# Fitting a minibinder to a thioredoxin domain

A site that mixes aromatic and aliphatic side chains with charged ones poses a chemical problem: a binder must cover the oily groups without stranding the charges away from water or a partner. Here the site belonged to a thioredoxin domain-containing protein from Heterotrichida, and the binder was a helical miniprotein of 64 residues. All structures and binding effects described below were predicted by computation, and none was measured.

Target sequence: MAFLGKILHSKAGNVSTSILSFKSPLLLYFSASWCPPCRSFTPILSEFYTKVNTPKKQCEIIFSTFDETKNDFDDYYEKMPWLTIPFEDKDIVINLAKKFEIESIPTLVLIDEKGNALSKSCRHEVTNKGVEALYSFKLLLSKN

Starting binder: NAIEEFLEEVEKKDPEVARKGKEYVEKNGSDPKELRKYMAEVIDGSPYRDELRVIRFVALMLSQ

Structure prediction before any mutation:
């Protein structure tokens, strides 16, 4: 998991990247508070996350911030129930953005354990299908 | 180099913003911090500012 660094932050404390499971979908969410479409999508994604993970966790999301100040990052992350790359790890976020050729945000990427993108259009799946998008993500994982 | 790559990507979206960036570098040099500040102002005036902010972030935030 070197491409994600060693430590992620959560609402409940730090998490080692070594414990991430790829039995379930893992999604990278590129976003920023200065982006109006991001602010509109984040609550939609939060509803998806909460629904698919209740009562049993079936999906993980990791926020990759394009916010430029700690204050903006902190304020925006307060709205998110998932994991985040630490704000200080800008090199990790930039390297991921280059790897996946991120040209716009919000972008939601489904990844495998090798760090390959299985889909870069997961935002459309969540927006169009709601909780049913989980099936699409699971199917992509099973074929990999 | 990161500045050349940045200006090439900017030109694909808004050639006028790219031209201003190239002129700035020619006159003032390529100090990453100063270029980053200048380009934030120029990008704010572009109809493509949301995409250009992503390009600026990816290209210039580690150039310190």
């Amino acid at each position: 998991m070197a491409f994600l660094g060693k430590i992620l932050h959560s609402k409940a404390g730090n998490v080692s990247t070594s414990i991430l499971s790829f039995k379930s979908p893992l999604l990278l969410y590129f976003s920023a508070s200065w982006c109006p479409p991001c602010r509109s999508f984040t609550p939609i994604l939060s509803e998806f996350y909460t629904k698919v993970n209740t009562p049993k966790k079936q999906c993980e999301i990791i926020f990759s911030t394009f916010d430029e100040t700690k204050n903006d990052f902190d304020d925006y992350y307060e709205k998110m129930p998932w994991l985040t790359i630490p704000f200080e790890d800008k090199d990790i976020v930039i390297n991921l953005a280059k790897k996946f050729e991120i040209e716009s945000i919000p972008t939601l990427v489904l990844i495998d354990e090798k760090g390959n993108a299985l889909s870069k259009s997961c935002r459309h799946e969540v927006t169009n299908k709601g909780v049913e998008a989980l099936y699409s993500f699971k199917l992509l994982l099973s074929k990999n | 180099n990161a500045i050349e790559e940045f200006l090439e990507e900017v030109e694909k979206k808004d050639p006028e913003v790219a031209r201003k960036g190239k002129e700035y570098v020619e006159k003032n040099g390529s100090d990453p911090k100063e270029l980053r500040k200048y380009m934030a102002e120029v990008i704010d005036g572009s109809p493509y500012r949301d995409e250009l902010r992503v390009i600026r972030f990816v290209a210039l935030m580690l150039s310190q």

Each round introduced two mutations into the working design, the best binder up to that point, so an outcome belonged to the pair.

## The binder's fourth helix, from target Trp34 to Glu68

Round 1 introduced R53W and F57E, and what came out was a steep decline in predicted binding. Binder Arg53 had rested against target Trp34, and binder Phe57 against target Phe66, Glu68 and Ile94. The variant could not be placed reliably, but putting a carboxylate beside oily residues and another acid was a plausible cause.

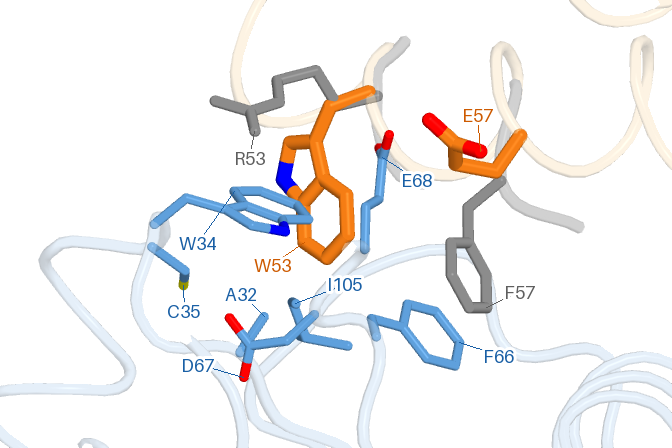
R53W and F57E overlaid on the earlier pose, with old side chains in gray, new ones in orange and target residues, including Trp34, Phe66 and Glu68, in blue. Throughout, dashed lines are the polar contacts of just the one model drawn; the discussion ignores those that don't recur across predictions.

Round 2, R53Y with V58I, was flagged as probably far looser than the working design. Binder Val58 had touched target Phe66 and Lys98. No trustworthy complex emerged to show whether the extra bulk there or the loss of the arginine mattered more.

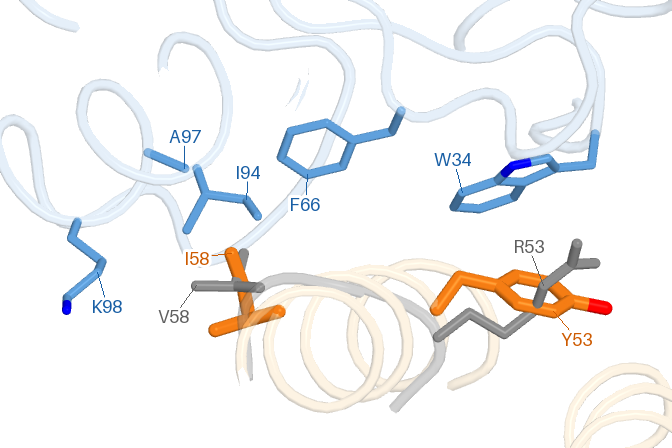
R53Y and V58I with target Trp34, Phe66 and Lys98.

Round 3 assessed R53D and R56E; the modelled binder greatly underperformed the working design. Binder Arg56 had formed a salt bridge with target Glu68. The new pose was uncertain, but reversing that charge would be expected to turn attraction into repulsion.

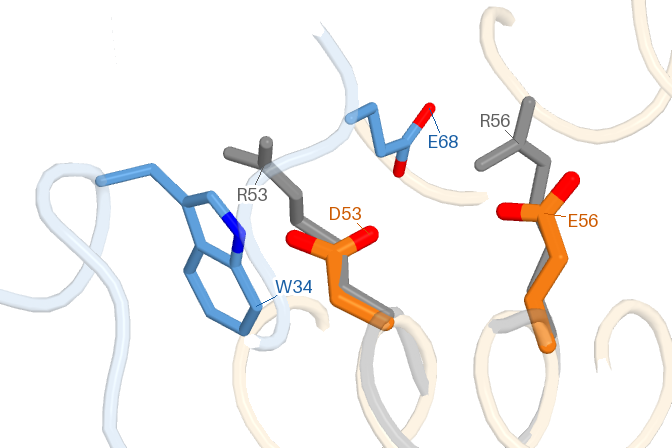
R53D and R56E overlaid on the earlier pose, with target Trp34 and Glu68.

As a result of K20R and R56A in round 4, predicted affinity was lost. Binder position 20 made no lasting target contact with either side chain. Alanine removed the bridge to target Glu68, and binder Met61 also lost its contact there, making R56A the likelier cause.

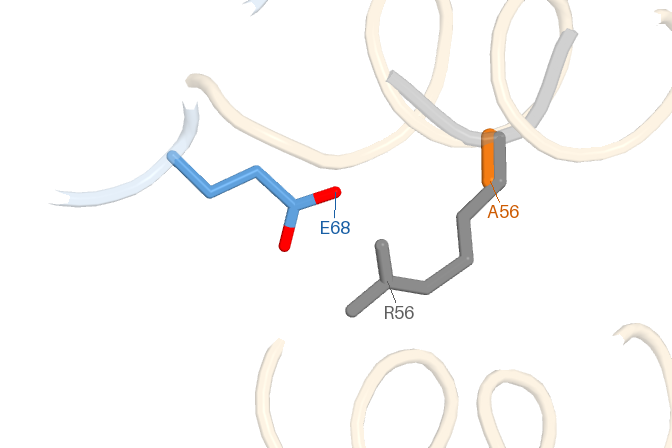
R56A with target Glu68.

## Around target Pro36 and Phe66

Computationally, the binder carrying D50F and V54I in round 5 bound more favorably than the working design. Binder Asp50 had only grazed target Trp34, whereas phenylalanine lay against both Trp34 and Pro36, rings well suited to a nonpolar partner. Binder Ile54 kept valine's contacts with target Phe66 and Ile105 and exchanged Glu103 for Ser104, while binder Val58 lost touch with Phe66. Both mutations were carried forward.

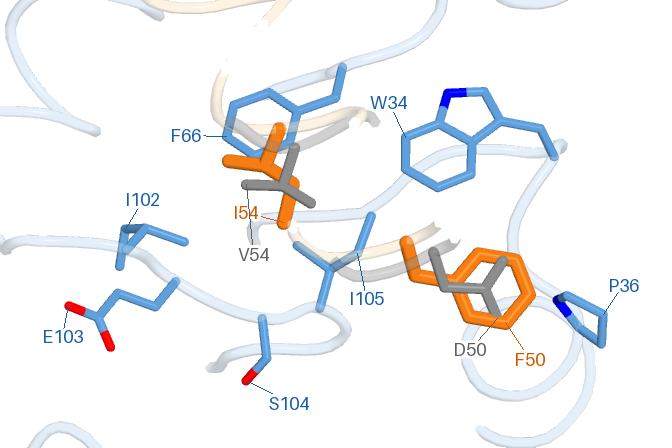
D50F and V54I with target Trp34, Pro36, Phe66 and Ile105.

Introducing R53D and F57L in round 6 gave a large drop in predicted binding. The binder's long arginine on target Trp34 became a short acid, and its ring on target Phe66 became a smaller aliphatic group. Both changes may have reduced packing, though no dependable pose confirmed this.

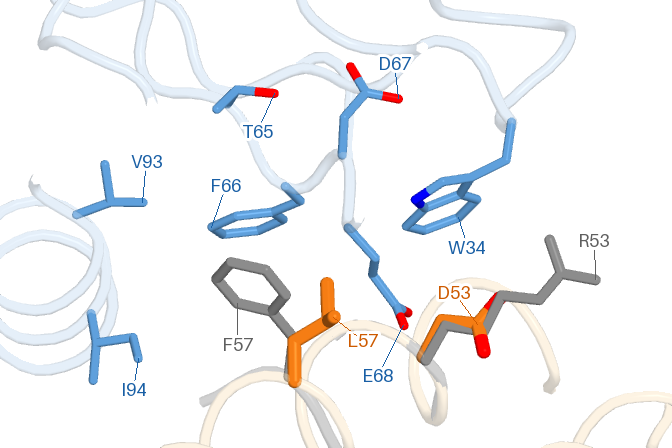
R53D and F57L overlaid on the earlier pose, with target Trp34, Phe66 and Ile94.

Round 7, E5M with V58A, came back as probably much looser than the working design. Binder Glu5 had no stable target contact, while Val58 leaned on target Lys98. Alanine may have been too small to fill that space, but the variant's placement was unresolved.

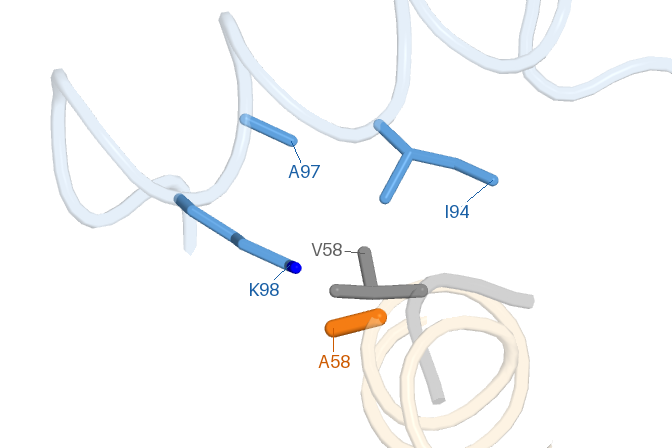
V58A with target Ile94, Ala97 and Lys98.

## The end of the fourth helix and its loop

Assessed in round 8, the binder with F57E and M61Q fell far short of the working design in the predictions. Binder Phe57 had covered target Phe66, Glu68 and Ile94, and Met61 had touched target Glu68 and Lys90. In a shifted pose, both new residues met target Ser104, the glutamine through a hydrogen bond, and binder Leu62 left target Asp91. The polar contact apparently could not repay the lost packing.

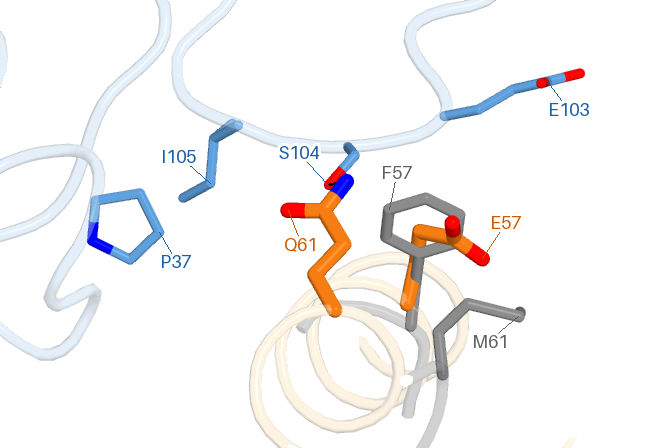
F57E and M61Q with target Glu103, Ser104 and Ile105, the old binder overlaid on the new pose.

With F57R and M61D in round 9, predicted affinity fell. The binder adopted a different pose, with its Arg57 against target Ser104 and its Asp61 lacking a steady partner. Either charge at position 57 had now accompanied a loss, suggesting that the original patch preferred a nonpolar ring.

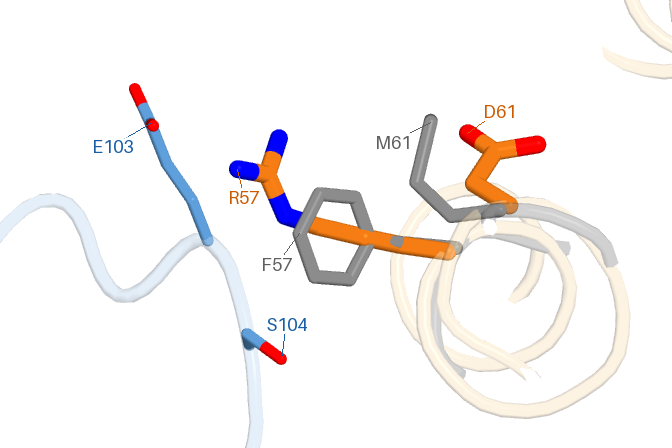
F57R and M61D with target Glu103 and Ser104, the old binder overlaid on the new pose.

## The helix face, from target Trp34 to Lys98

In the computation for round 10, the binder carrying I54V and R56H bound far less favorably than the working design. No pose was convincing. Valine had been accommodated in the starting binder, so suspicion fell more on histidine, which is short, mostly neutral and a poor substitute for arginine opposite target Glu68.

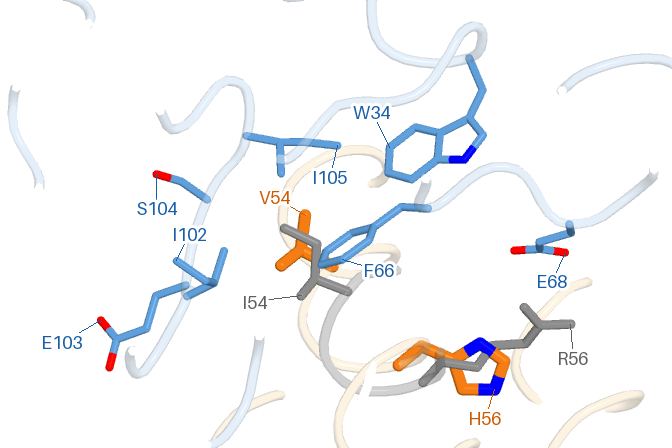
I54V and R56H with target Phe66, Glu68 and Ile105.

Round 11 introduced E5G and F50L, and the result was no clear shift in predicted binding. Binder position 5 still had no steady partner, and Leu50 retained target Trp34 while giving up Pro36. An aliphatic group seemed sufficient there, but the working design kept Glu5 and Phe50.

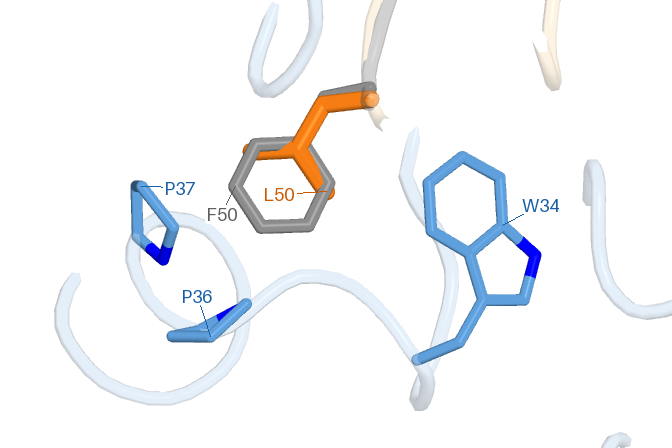
F50L with target Trp34, Pro36 and Pro37.

Round 12, V58L with S63A, was flagged as probably tighter than the working design. Where binder Val58 had touched only target Lys98, leucine reached Phe66, Ile94 and Ala97 and made a backbone hydrogen bond to Lys98. Binder Met61 also gained target Ile94. Since binder position 63 had no lasting contact before or after, leucine's longer reach was the likelier explanation. Both mutations joined the working design.

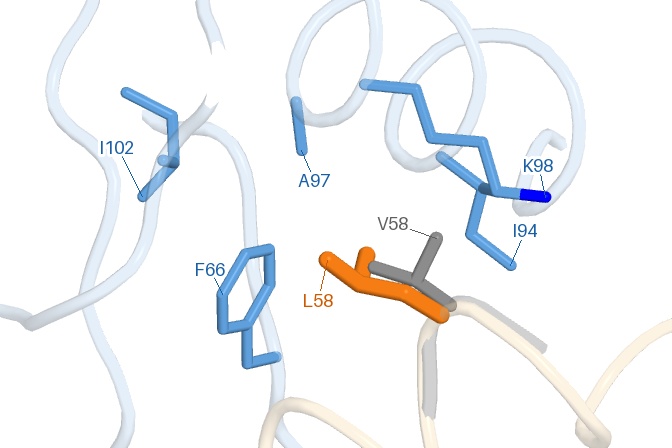
V58L with target Phe66, Ile94, Ala97 and Lys98.

Round 13 assessed I54Y and L58M; the binder was predicted to underperform the working design badly. Both original residues had pressed on target Phe66. A bulky tyrosine and a flexible methionine may have spoiled that fit, although the complex was too uncertain to tell.

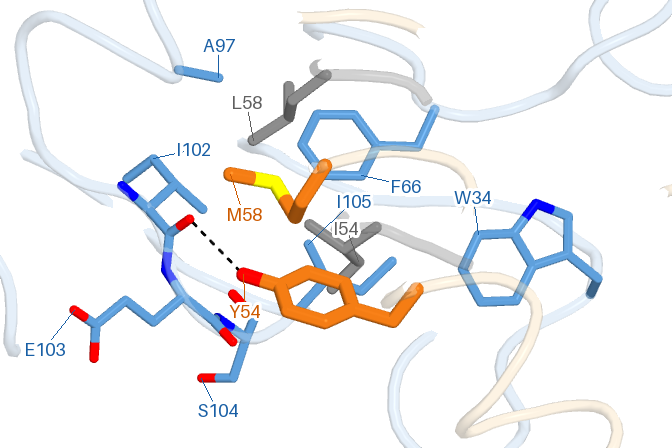
I54Y and L58M with target Phe66, Ala97 and Ile105.

As a result of F50V and R53K in round 14, predicted affinity was essentially neither gained nor lost. Both new side chains still touched target Trp34. Binder Arg36 gained a salt bridge to target Glu68, and binder Arg49 a hydrogen bond to the Trp34 backbone. Meanwhile binder Leu58 traded its hydrogen bond to target Lys98 for packing, and Met61 left target Ile94. These changes may have cancelled, and neither mutation was kept.

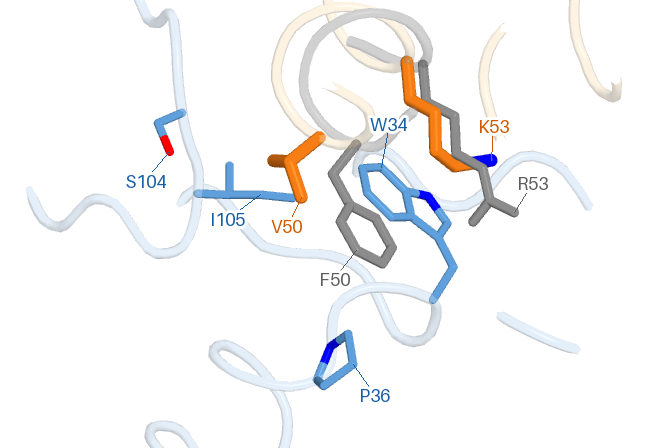
F50V and R53K with target Trp34 and Pro36.

Computationally, the binder carrying F50N and R56A in round 15 compared very unfavorably with the working design. Binder Asn50 touched target Trp34 but not Pro36, the bridge to target Glu68 vanished, and binder Met61 lost target Glu68 and Ile94. A new contact between binder Ile54 and Trp34 evidently did not compensate. As in round 4, Arg56 appeared to help seat the binder's loop.

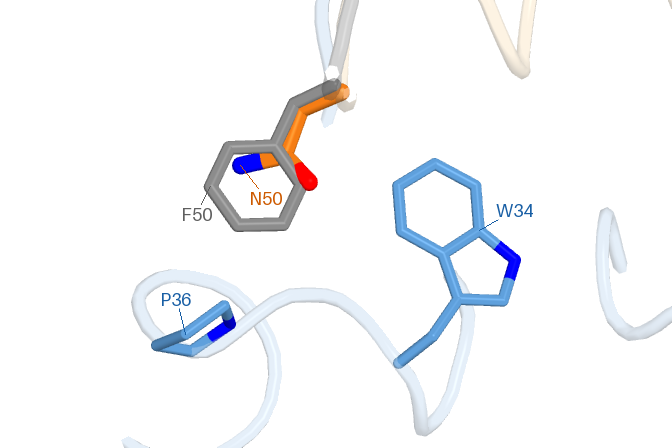
F50N with target Trp34 and Pro36.

## Between target Ile105 and Ile94

Introducing I54T and M61N in round 16 brought a sharp decline in predicted binding. Binder Thr54 kept only target Phe66, and Asn61 only target Lys90. Binder Arg36 reached target Glu68, and binder Phe57 gained Lys90 as Leu62 lost it. The smaller, more polar side chains probably covered the nonpolar surface less well.

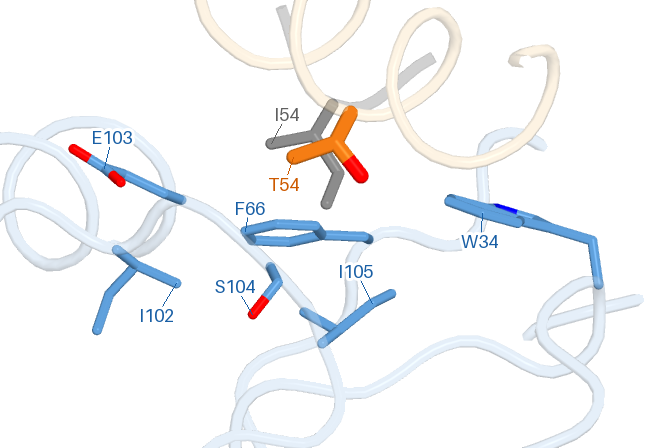
I54T with target Phe66, Ser104 and Ile105.

Round 17, F50P with L58I, registered as probably far looser than the working design. Without a credible pose, the cause stayed open. Proline could have distorted the binder's helix near target Trp34, and isoleucine, branching closer to the backbone than leucine, might have fitted poorly by target Ile94 and Ala97.

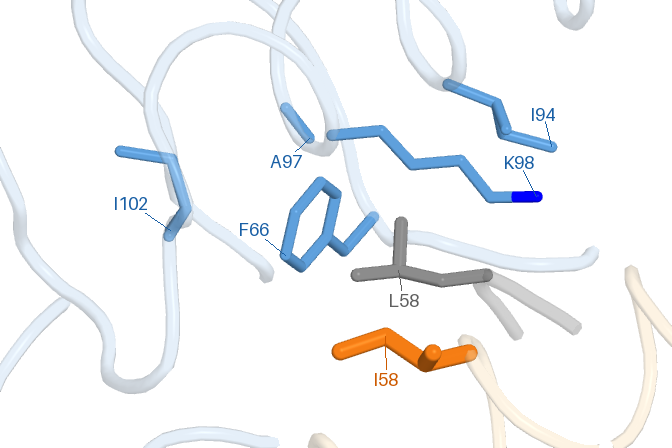
L58I overlaid on the earlier pose, with target Phe66, Ile94 and Ala97.

Round 18 assessed I54R and L62F; the modelled binder fared far worse than the working design. Binder Ile54 had nestled against target Phe66, Ser104 and Ile105, and Leu62 against target Lys90, Asp91 and Ile94. The variant had no reliable placement, leaving a buried charge and crowding as possible explanations.

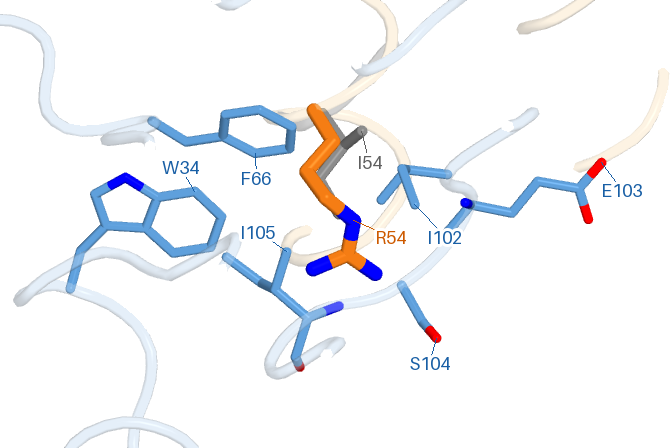
I54R overlaid on the earlier pose, with target Phe66, Ser104 and Ile105.

## The whole interface

The best design came from round 12. It carried D50F, V54I, V58L and S63A, had a confidently modelled interface, and was predicted to bind far better than the starting binder.

Final binder: NAIEEFLEEVEKKDPEVARKGKEYVEKNGSDPKELRKYMAEVIDGSPYRFELRIIRFLALMLAQ

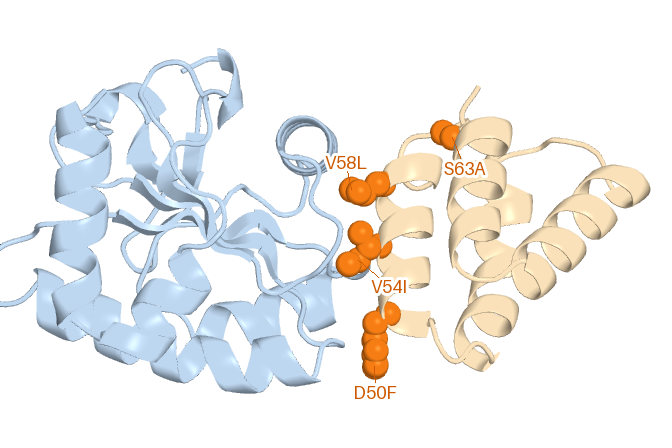
The final complex, with the target in pale blue, the binder in pale orange and side chains that differ from the start as orange spheres.

The predictions favored a nonpolar helix face, with binder Ile54, Phe57 and Leu58 gathered around target Phe66, and binder Met61 and Leu62 extending the cover over target Lys90 and Ile94. Binder position 50, against target Trp34, was more forgiving: designs with phenylalanine, leucine or valine fared alike.

At the margins, they favored a long cation at binder position 53, arginine or lysine, lying on target Trp34, and binder Arg56 paired with target Glu68. Binder Glu5 bridged to target Lys98 in the final model, though its contribution was not established.

Because mutations came in pairs, the warnings remained inferences. The predictions argued against giving up the binder's positive charges at 53 and 56, putting charged or polar groups at 54, 57 or 61, and placing proline at 50. Hydrophobicity alone did not appear sufficient: at position 58, variants with alanine, isoleucine or methionine all fared poorly, and the favored shape was leucine.